A phenylalanine on a strand of the target, the PanD regulatory factor from Gammaproteobacteria, presented an aromatic surface within a site that also held aliphatic side chains and several arginines. A 67-residue minibinder and a series of its mutants were modelled against this site. Every structure and every effect on binding described here came from computation rather than experiment.

Target sequence: MPVYAEIITQPAPQDAADLEILYPNDSEKLLANAVSGKLIIYGGRFNGRLLSAFTLTPIYGGDYQIARLSVREVTRRRGVARQLIIQAMKQLPDNLSSISADLRNAPELINLFAELGFQANNNLWCWQRGSK

Starting binder: SPEKIFLEFEKEDGIFYVYDDNGNAKEVDSGLTSDFTDDELIKATFAVMDSEGYYVDDDYEITLEVV

Here is the predicted structure of the unmutated complex.
């Protein structure tokens, strides 16, 4: 795959710069939370550069929330976000049992999340580990 | 292992060299000038991948070298 998902645990200086582009004025707080273990940042990497990212935040027990999906504008609609999420779903925390996503401000992602096995439940799209 | 694709971008002339598994190279003019920005190169790289039939969802590896 030309784009690879990875968890950002010890960002290099270039990674921090790329995350600032993805999250203007908010990347330092997100990185601090990731380093301290309050959330997980998944980054989509192409040729050494982070071109997309999202957060996975524990809510309670094994329940997590996907949020803050961002993609470099010049790569939108090229499948970068799709590949990031597909690959991240293969690298979930061992204790994770469910994921929720609020797609109300990103309706263009509904078809992708549905293809991945998320189901609408009120205002959220939800996924359960081990569902058939 | 997945198919491996090598891209070279010659920055002075703005030319991509797209190498296949057999070592054959195709030249693709990016339209960029030597003062290109980082975002312009990223955009052009994905555009040449798309035009050559290398989609992000497909099972291959790609490297880009700027020369």
């Amino acid at each position: 795959m030309p784009v690879y998902a990875e968890i950002i645990t010890q960002p290099a200086p270039q990674d921090a710069a790329d995350l600032e582009i993805l999250y203007p004025n908010d990347s330092e707080k997100l990185l601090a939370n990731a380093v301290s273990g309050k959330l997980i940042i998944y980054g989509g990497r192409f040729n050494g550069r982070l071109l997309s990212a999202f957060t996975l935040t524990p809510i309670y027990g094994g329940d997590y929330q996907i949020a803050r999906l961002s993609v470099r504008e010049v790569t939108r609609r090229r499948g970068v976000a799709r590949q990031l999420i597909i690959q991240a779903m293969k690298q979930l925390p061992d204790n994770l049992s469910s994921i929720s996503a609020d797609l109300r401000n990103a309706p263009e992602l509904i078809n992708l999340f549905a293809e991945l096995g998320f189901q609408a439940n009120n205002n959220l799209w939800c996924w359960q580990r081990g569902s058939k | 292992s997945p198919e491996k694709i090598f891209l070279e971008f010659e920055k002075e002339d703005g030319i991509f060299y797209v190498y296949d598994d057999n070592g054959n190279a195709k030249e693709v003019d990016s339209g960029l000038t030597s003062d290109f920005t980082d975002d312009e190169l990223i955009k052009a790289t994905f555009a040449v991948m798309d035009s050559e039939g290398y989609y992000v969802d497909d099972d291959y590896e790609i490297t880009l070298e700027v020369v």

In the starting model, binder T45, F46, M49 and I62 gathered around that phenylalanine, target F46 (the shared number is a coincidence). Helix 1 of the binder supplied much of the interface, together with the following loop and strand 4. Each mutant was made from and compared with the reference, the best design up to that point. Edits always name binder residues.

## Mutant 1: L64→T

The predicted change in binding for L64→T was a large decrease. In the reference, this strand 4 leucine was joined to target N47 by a backbone hydrogen bond, whereas the mutant could not be placed reliably on the target. Threonine retains the backbone atoms, so the leucine side chain may have helped to position the strand. The edit was discarded.

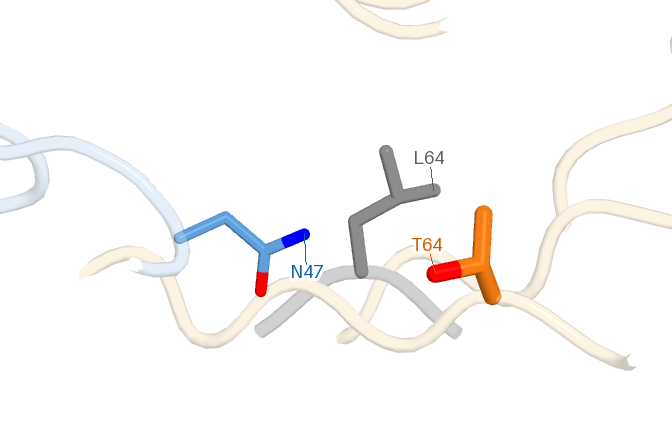
L64→T overlaid on the reference pose beside target N47, with the old side chain in gray, the new one in orange and the target in blue. In every panel, a dashed line is a polar contact in that particular model; the discussion ignores those that don't recur across predictions.

## Mutant 2: I42→P

Modelled affinity for I42→P was severely compromised. Binder I42, in helix 1, had rested against target L51 and V74, and no dependable complex emerged with proline. Lacking an amide hydrogen, proline probably distorted the helix as well as reducing its hydrophobic contact. The reference was unchanged.

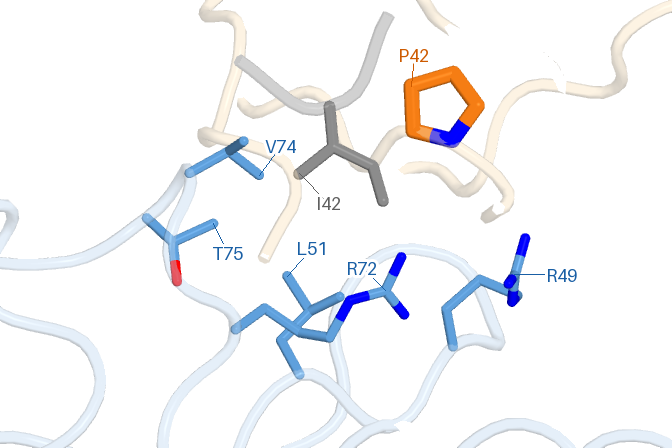
I42→P overlaid on the reference pose, with target R49, L51, R72, V74 and T75.

## Mutant 3: Y55→L

Y55→L was predicted to render the binder far less potent, and was dropped. This loop tyrosine had only grazed target P2, yet the mutant had no well-defined binding mode. So slight a contact did not explain the loss, although the ring may have supported the binder's own loop.

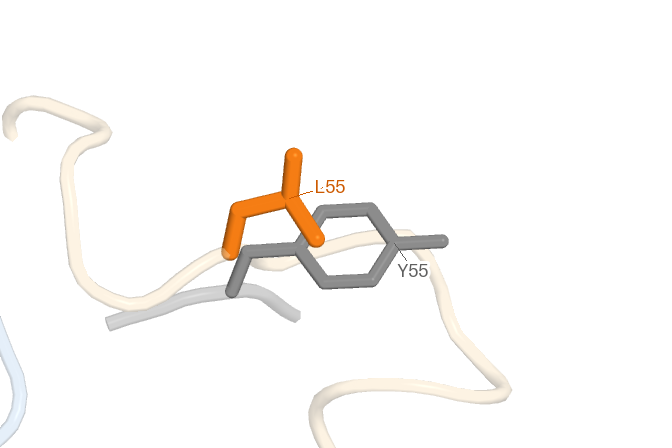
Y55→L, with no target residue close enough to be drawn.

## Mutant 4: D38→E/F46→Y

In the model, D38→E/F46→Y strongly disfavored complex formation. On helix 1, binder D38 had formed salt bridges with target R49 and R72, while binder F46 had nestled among target F46, L51, T75, R78 and V80. The mutant's placement was uncertain. An added hydroxyl might fit poorly in such close surroundings, but this mutant could not separate the two edits. Neither was kept.

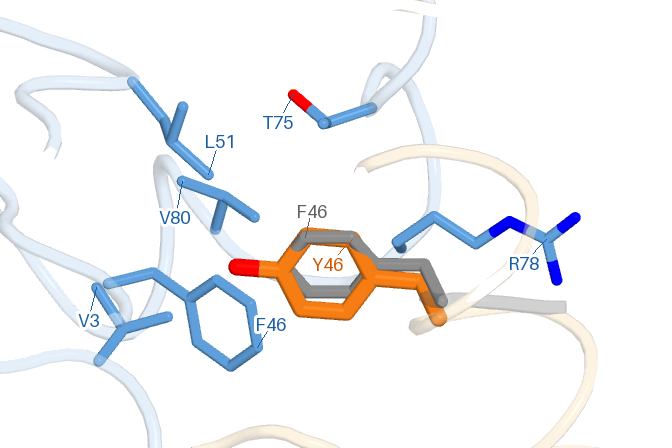
F46→Y overlaid on the reference pose, with target V3, F46, L51, T75, R78 and V80.

## Mutant 5: I42→F

Computed binding decreased sharply with I42→F. The isoleucine had fitted against target L51 and V74, but no convincing complex was obtained with phenylalanine. Hydrophobicity alone was apparently insufficient, perhaps because a rigid ring was too bulky for this part of helix 1. The starting design remained the reference.

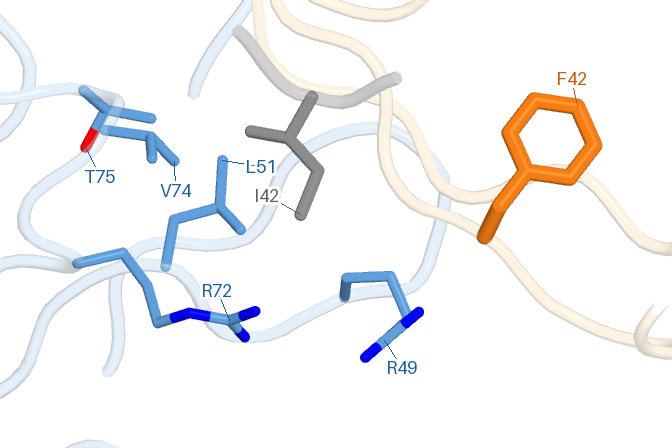
I42→F superposed on the reference pose, near target R49, L51, R72, V74 and T75.

## Mutant 6: D57→A

Predicted affinity was compromised by D57→A. The loop aspartate had made a salt bridge with target R82 and a hydrogen bond to target Q83. A methyl side chain can do neither, and the mutant's position on the target was unresolved. Loss of charge or polarity near this basic surface was a plausible cause. The edit was rejected.

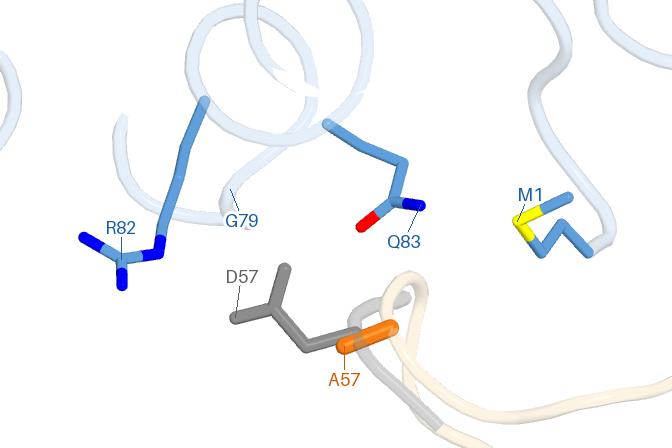
D57→A with target M1, G79, R82 and Q83.

## Mutant 7: A47→D

A47→D rendered the binder more potent in the predictions. The helix 1 alanine had scarcely reached target R78, whereas aspartate formed a salt bridge with it. Binder D50 lost its own bridge to that arginine, and binder K43 now lay near its like charge. The new pairing seemingly outweighed these costs, and the mutant became the reference.

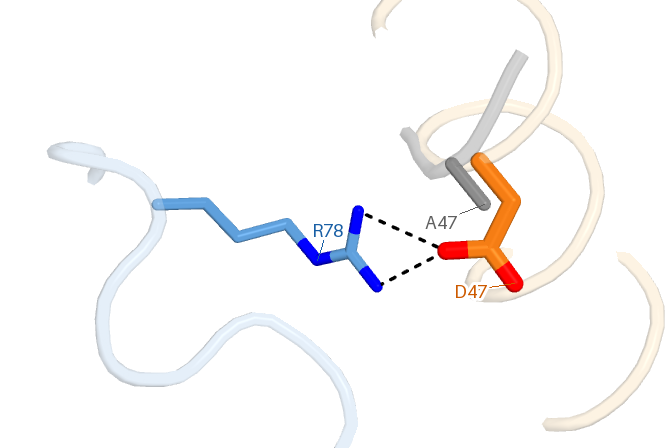
A47→D with target R78.

## Mutant 8: L64→Q

L64→Q was expected to disfavor complex formation heavily, and was set aside. The reference's backbone hydrogen bond to target N47 gave way to an ill-defined complex. Glutamine is longer than threonine and unbranched at the β-carbon, so their shared polarity seemed a likelier problem for strand 4 than one particular shape.

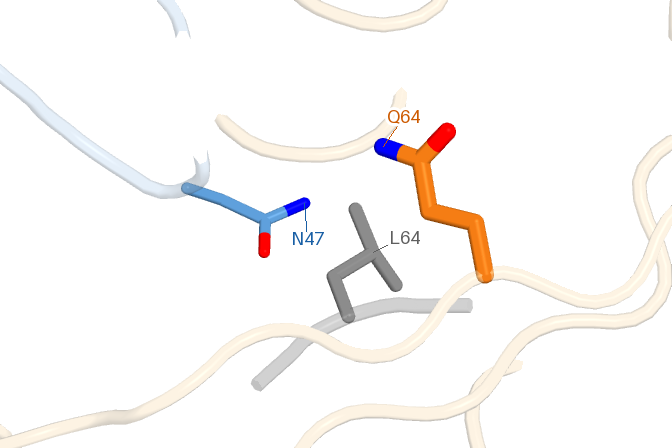
L64→Q overlaid on the reference pose, with target N47.

## Mutant 9: L64→E

The computed change in binding for L64→E was a steep decrease. Where leucine had accompanied a backbone link to target N47, glutamate yielded no trustworthy arrangement. Although the site was rich in arginine, an acid did not help here, possibly because this position needed nonpolar packing. Leucine was retained.

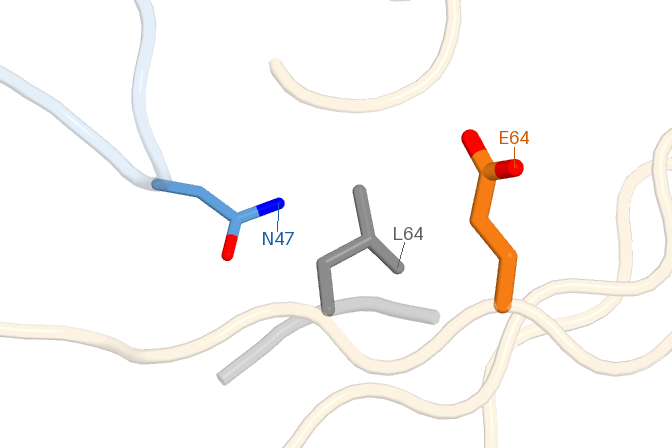
L64→E superposed on the reference pose, beside target N47.

## Mutant 10: D39→L

Modelled affinity for D39→L was greatly compromised. Binder D39, in helix 1, had paired with target R72 and leaned against target V74, and the mutant could not be positioned with confidence. Leucine could suit the valine but offered nothing to the arginine's charge, which suggested that the salt bridge mattered. The reference stood.

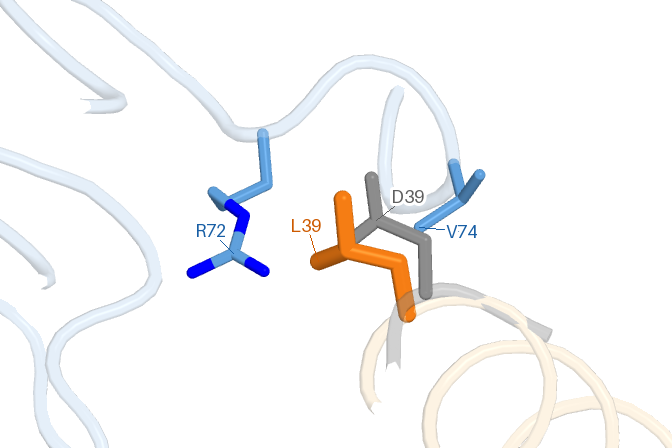
D39→L overlaid on the reference pose, with target R72 and V74.

## Mutant 11: I42→L/D57→E

I42→L/D57→E was predicted to make the binder more potent. In helix 1, leucine kept the contact with target L51 but gave up target V74. In the loop, glutamate only brushed target M1 and Q83, without the aspartate's salt bridge or hydrogen bond. Binder D50 regained its bridge to target R78, while binder V56 lost contact with that arginine. These shifts did not clearly explain the gain or assign it to either edit. Both edits entered the new reference.

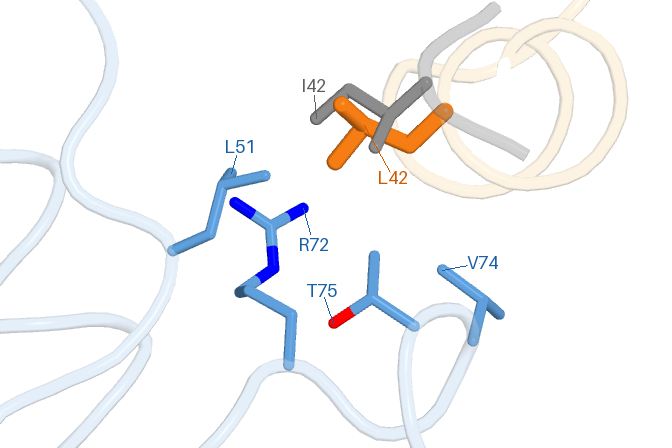
I42→L with target L51, R72, V74 and T75.

## Mutant 12: E57→D

The reversion E57→D left modelled complex formation essentially unaffected. Aspartate restored the salt bridge with target R82 in place of glutamate's glancing contacts, to no evident benefit. Since either acid served, the preceding gain probably came from I42→L, whose different branching may have fitted better against target L51. The reference kept E57.

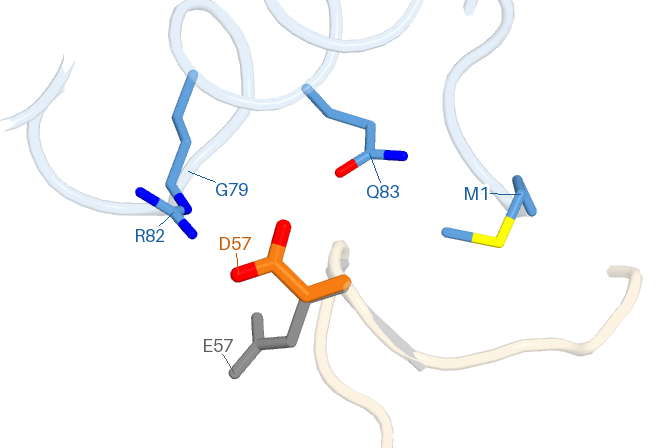
E57→D with target M1, G79, R82 and Q83.

## Mutant 13: F6→T/D13→T

Predicted binding showed no appreciable change with F6→T/D13→T. Neither binder position, in strand 1 and a loop respectively, engaged the target consistently before or after editing. Binder V56 picked up a contact with target V80 without apparent effect. The edits were not carried forward.

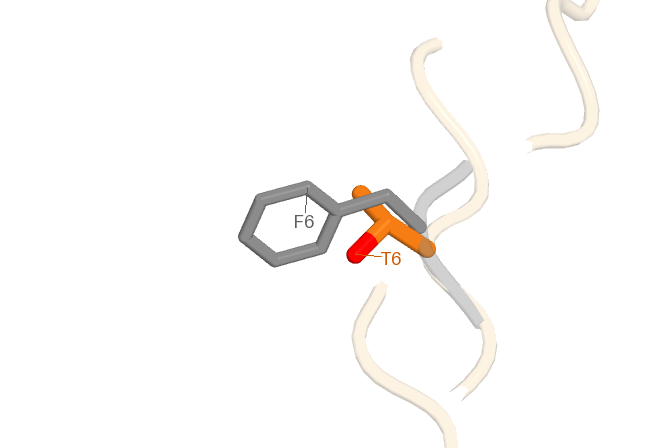
F6→T, with no target residue near enough to be shown.

## Mutant 14: D38→E

Computed affinity for D38→E was practically unaltered. Glutamate preserved the salt bridges with target R49 and R72, whose flexible side chains presumably accommodated its extra methylene. This pointed to F46→Y as the damaging edit in mutant 4, although the reference had changed in the meantime. Aspartate was retained.

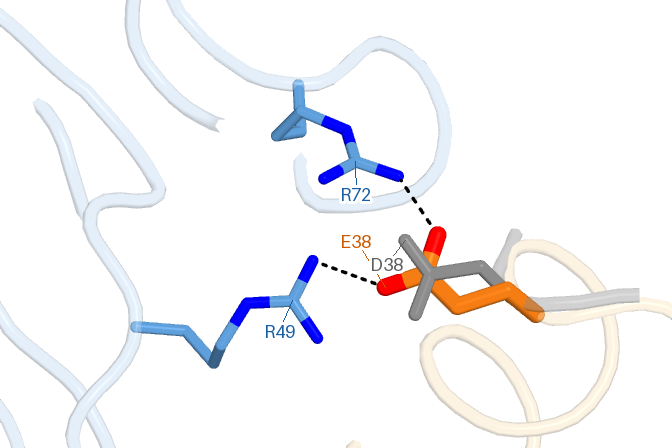
D38→E with target R49 and R72.

## Mutant 15: T63→L/L64→H

T63→L/L64→H rendered the binder much less potent in the model. On strand 4, binder T63 had lightly touched target N47, next to the backbone hydrogen bond from binder L64. No reliable complex was found for the mutant. The result resembled the other replacements of that leucine, though a contribution from T63→L could not be excluded. Both edits were dropped.

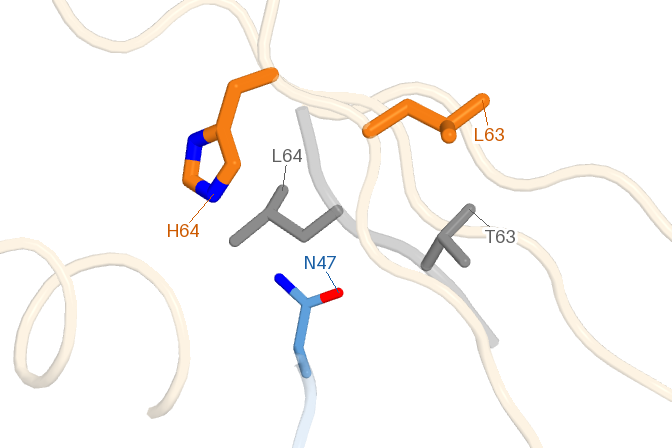
T63→L/L64→H overlaid on the reference pose, with target N47.

## Mutant 16: A25→V

A25→V was predicted to favor complex formation. This strand 3 position had no persistent contact with the target as either alanine or valine, so the interface offered no explanation. Valine suits β-strands and adds nonpolar bulk, and it may have steadied the binder's fold. The mutant became the reference.

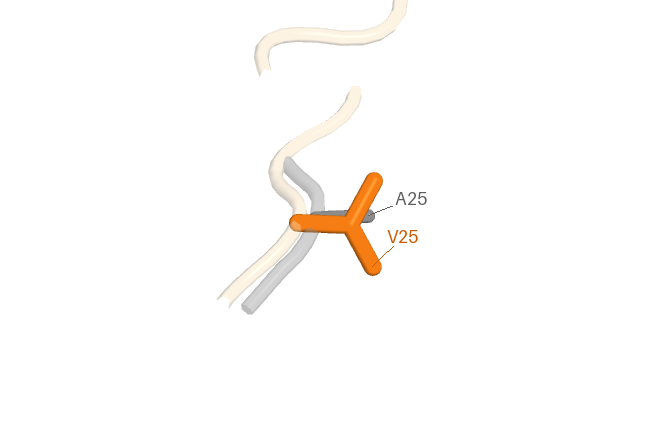
A25→V, with no target residue close enough to appear.

## Mutant 17: D39→L

On the updated reference, D39→L produced a large decrease in computed binding. This time the complex could be interpreted: leucine still lay against target V74, but the salt bridge with target R72 was gone. A new contact between binder V56 and target V80 did not compensate. This strengthened the inference that the aspartate's charge was its main contribution, and the edit was again rejected.

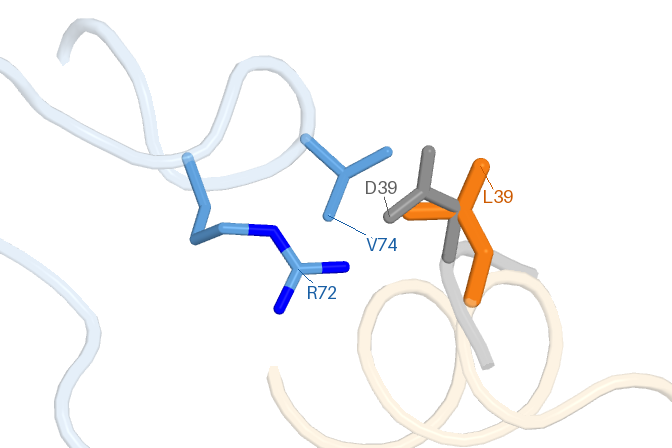
D39→L with target R72 and V74.

## Mutant 18: T45→V

Expected affinity for T45→V was compromised. Both side chains lay against target F46 from helix 1, and binder L64 gained a packing contact with target N47, so the contacts did not account for the decline. Valine has a methyl where threonine has a hydroxyl, which may have suited a partly solvated position less well. Threonine stayed.

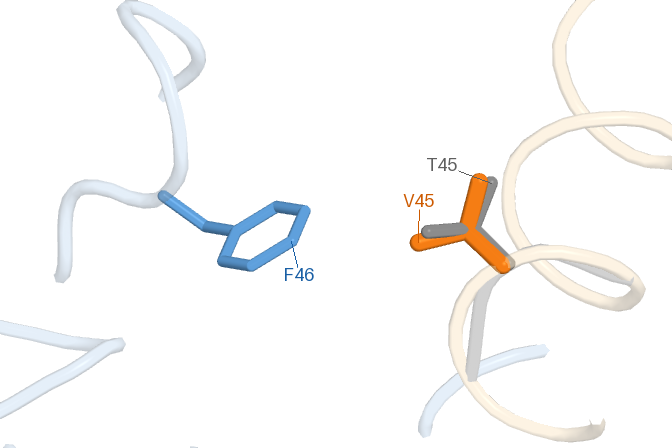
T45→V with target F46.

## Mutant 19: Y60→E

Y60→E was computed to leave the binder far less potent. This loop residue kept its backbone-to-backbone hydrogen bond with target M1 but lost its packing against target P2. Aromatic rings associate well with proline, and a flexible, charged glutamate probably could not replace that surface. The edit was discarded.

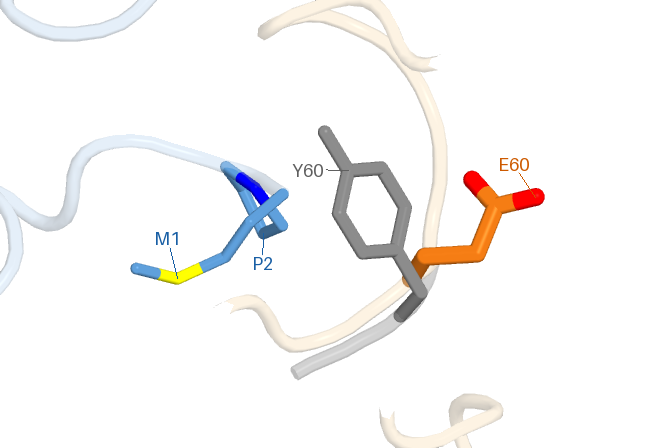
Y60→E with target M1 and P2.

## Final design and preferences of the site

The best design was mutant 16, which carried A25→V/I42→L/A47→D/D57→E relative to the start. It ranked far above the starting design in predicted binding, and its interface was modelled with confidence.

Final binder: SPEKIFLEFEKEDGIFYVYDDNGNVKEVDSGLTSDFTDDELLKATFDVMDSEGYYVEDDYEITLEVV

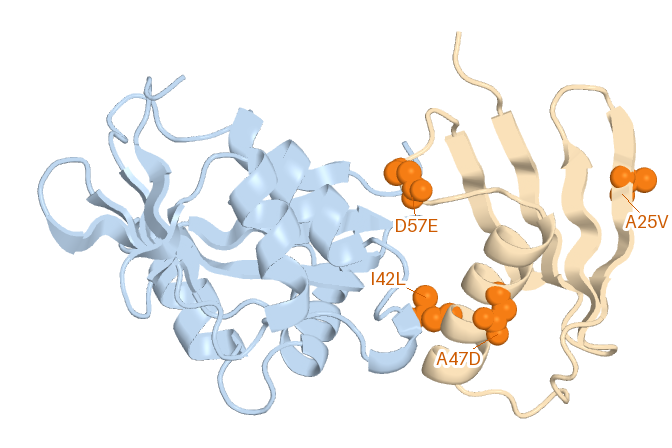
The whole final complex, with the target in pale blue, the binder in pale orange and the side chains that differ from the start as orange spheres.

The predictions favored a helix with a closely fitted nonpolar face. Binder F46 lay among target F46, L51, T75, R78 and V80, with binder T45 and M49 also covering the target phenylalanine. At binder position 42, beside target L51, leucine appeared preferable to isoleucine. Around this face, the predictions favored acids opposite arginines: either acid at binder position 38 for target R49 and R72, aspartate at 39 for target R72, and aspartate at 47 for target R78.

Beyond the helix, the favored binder had tyrosine at position 60 against target P2, leucine at 64 near target N47, and either acid at 57. Binder V56 and I62 added nonpolar contacts but were never varied. Tyrosine at binder position 55 and valine at 25 were preferred despite little or no contact with the target, perhaps because they supported the fold.

Among binder positions, the predictions argued against proline or phenylalanine at 42, removal of the acid at 39 or 57, valine at 45, loss of the ring at 55 or 60, polar residues at 64 and, less certainly, tyrosine at 46.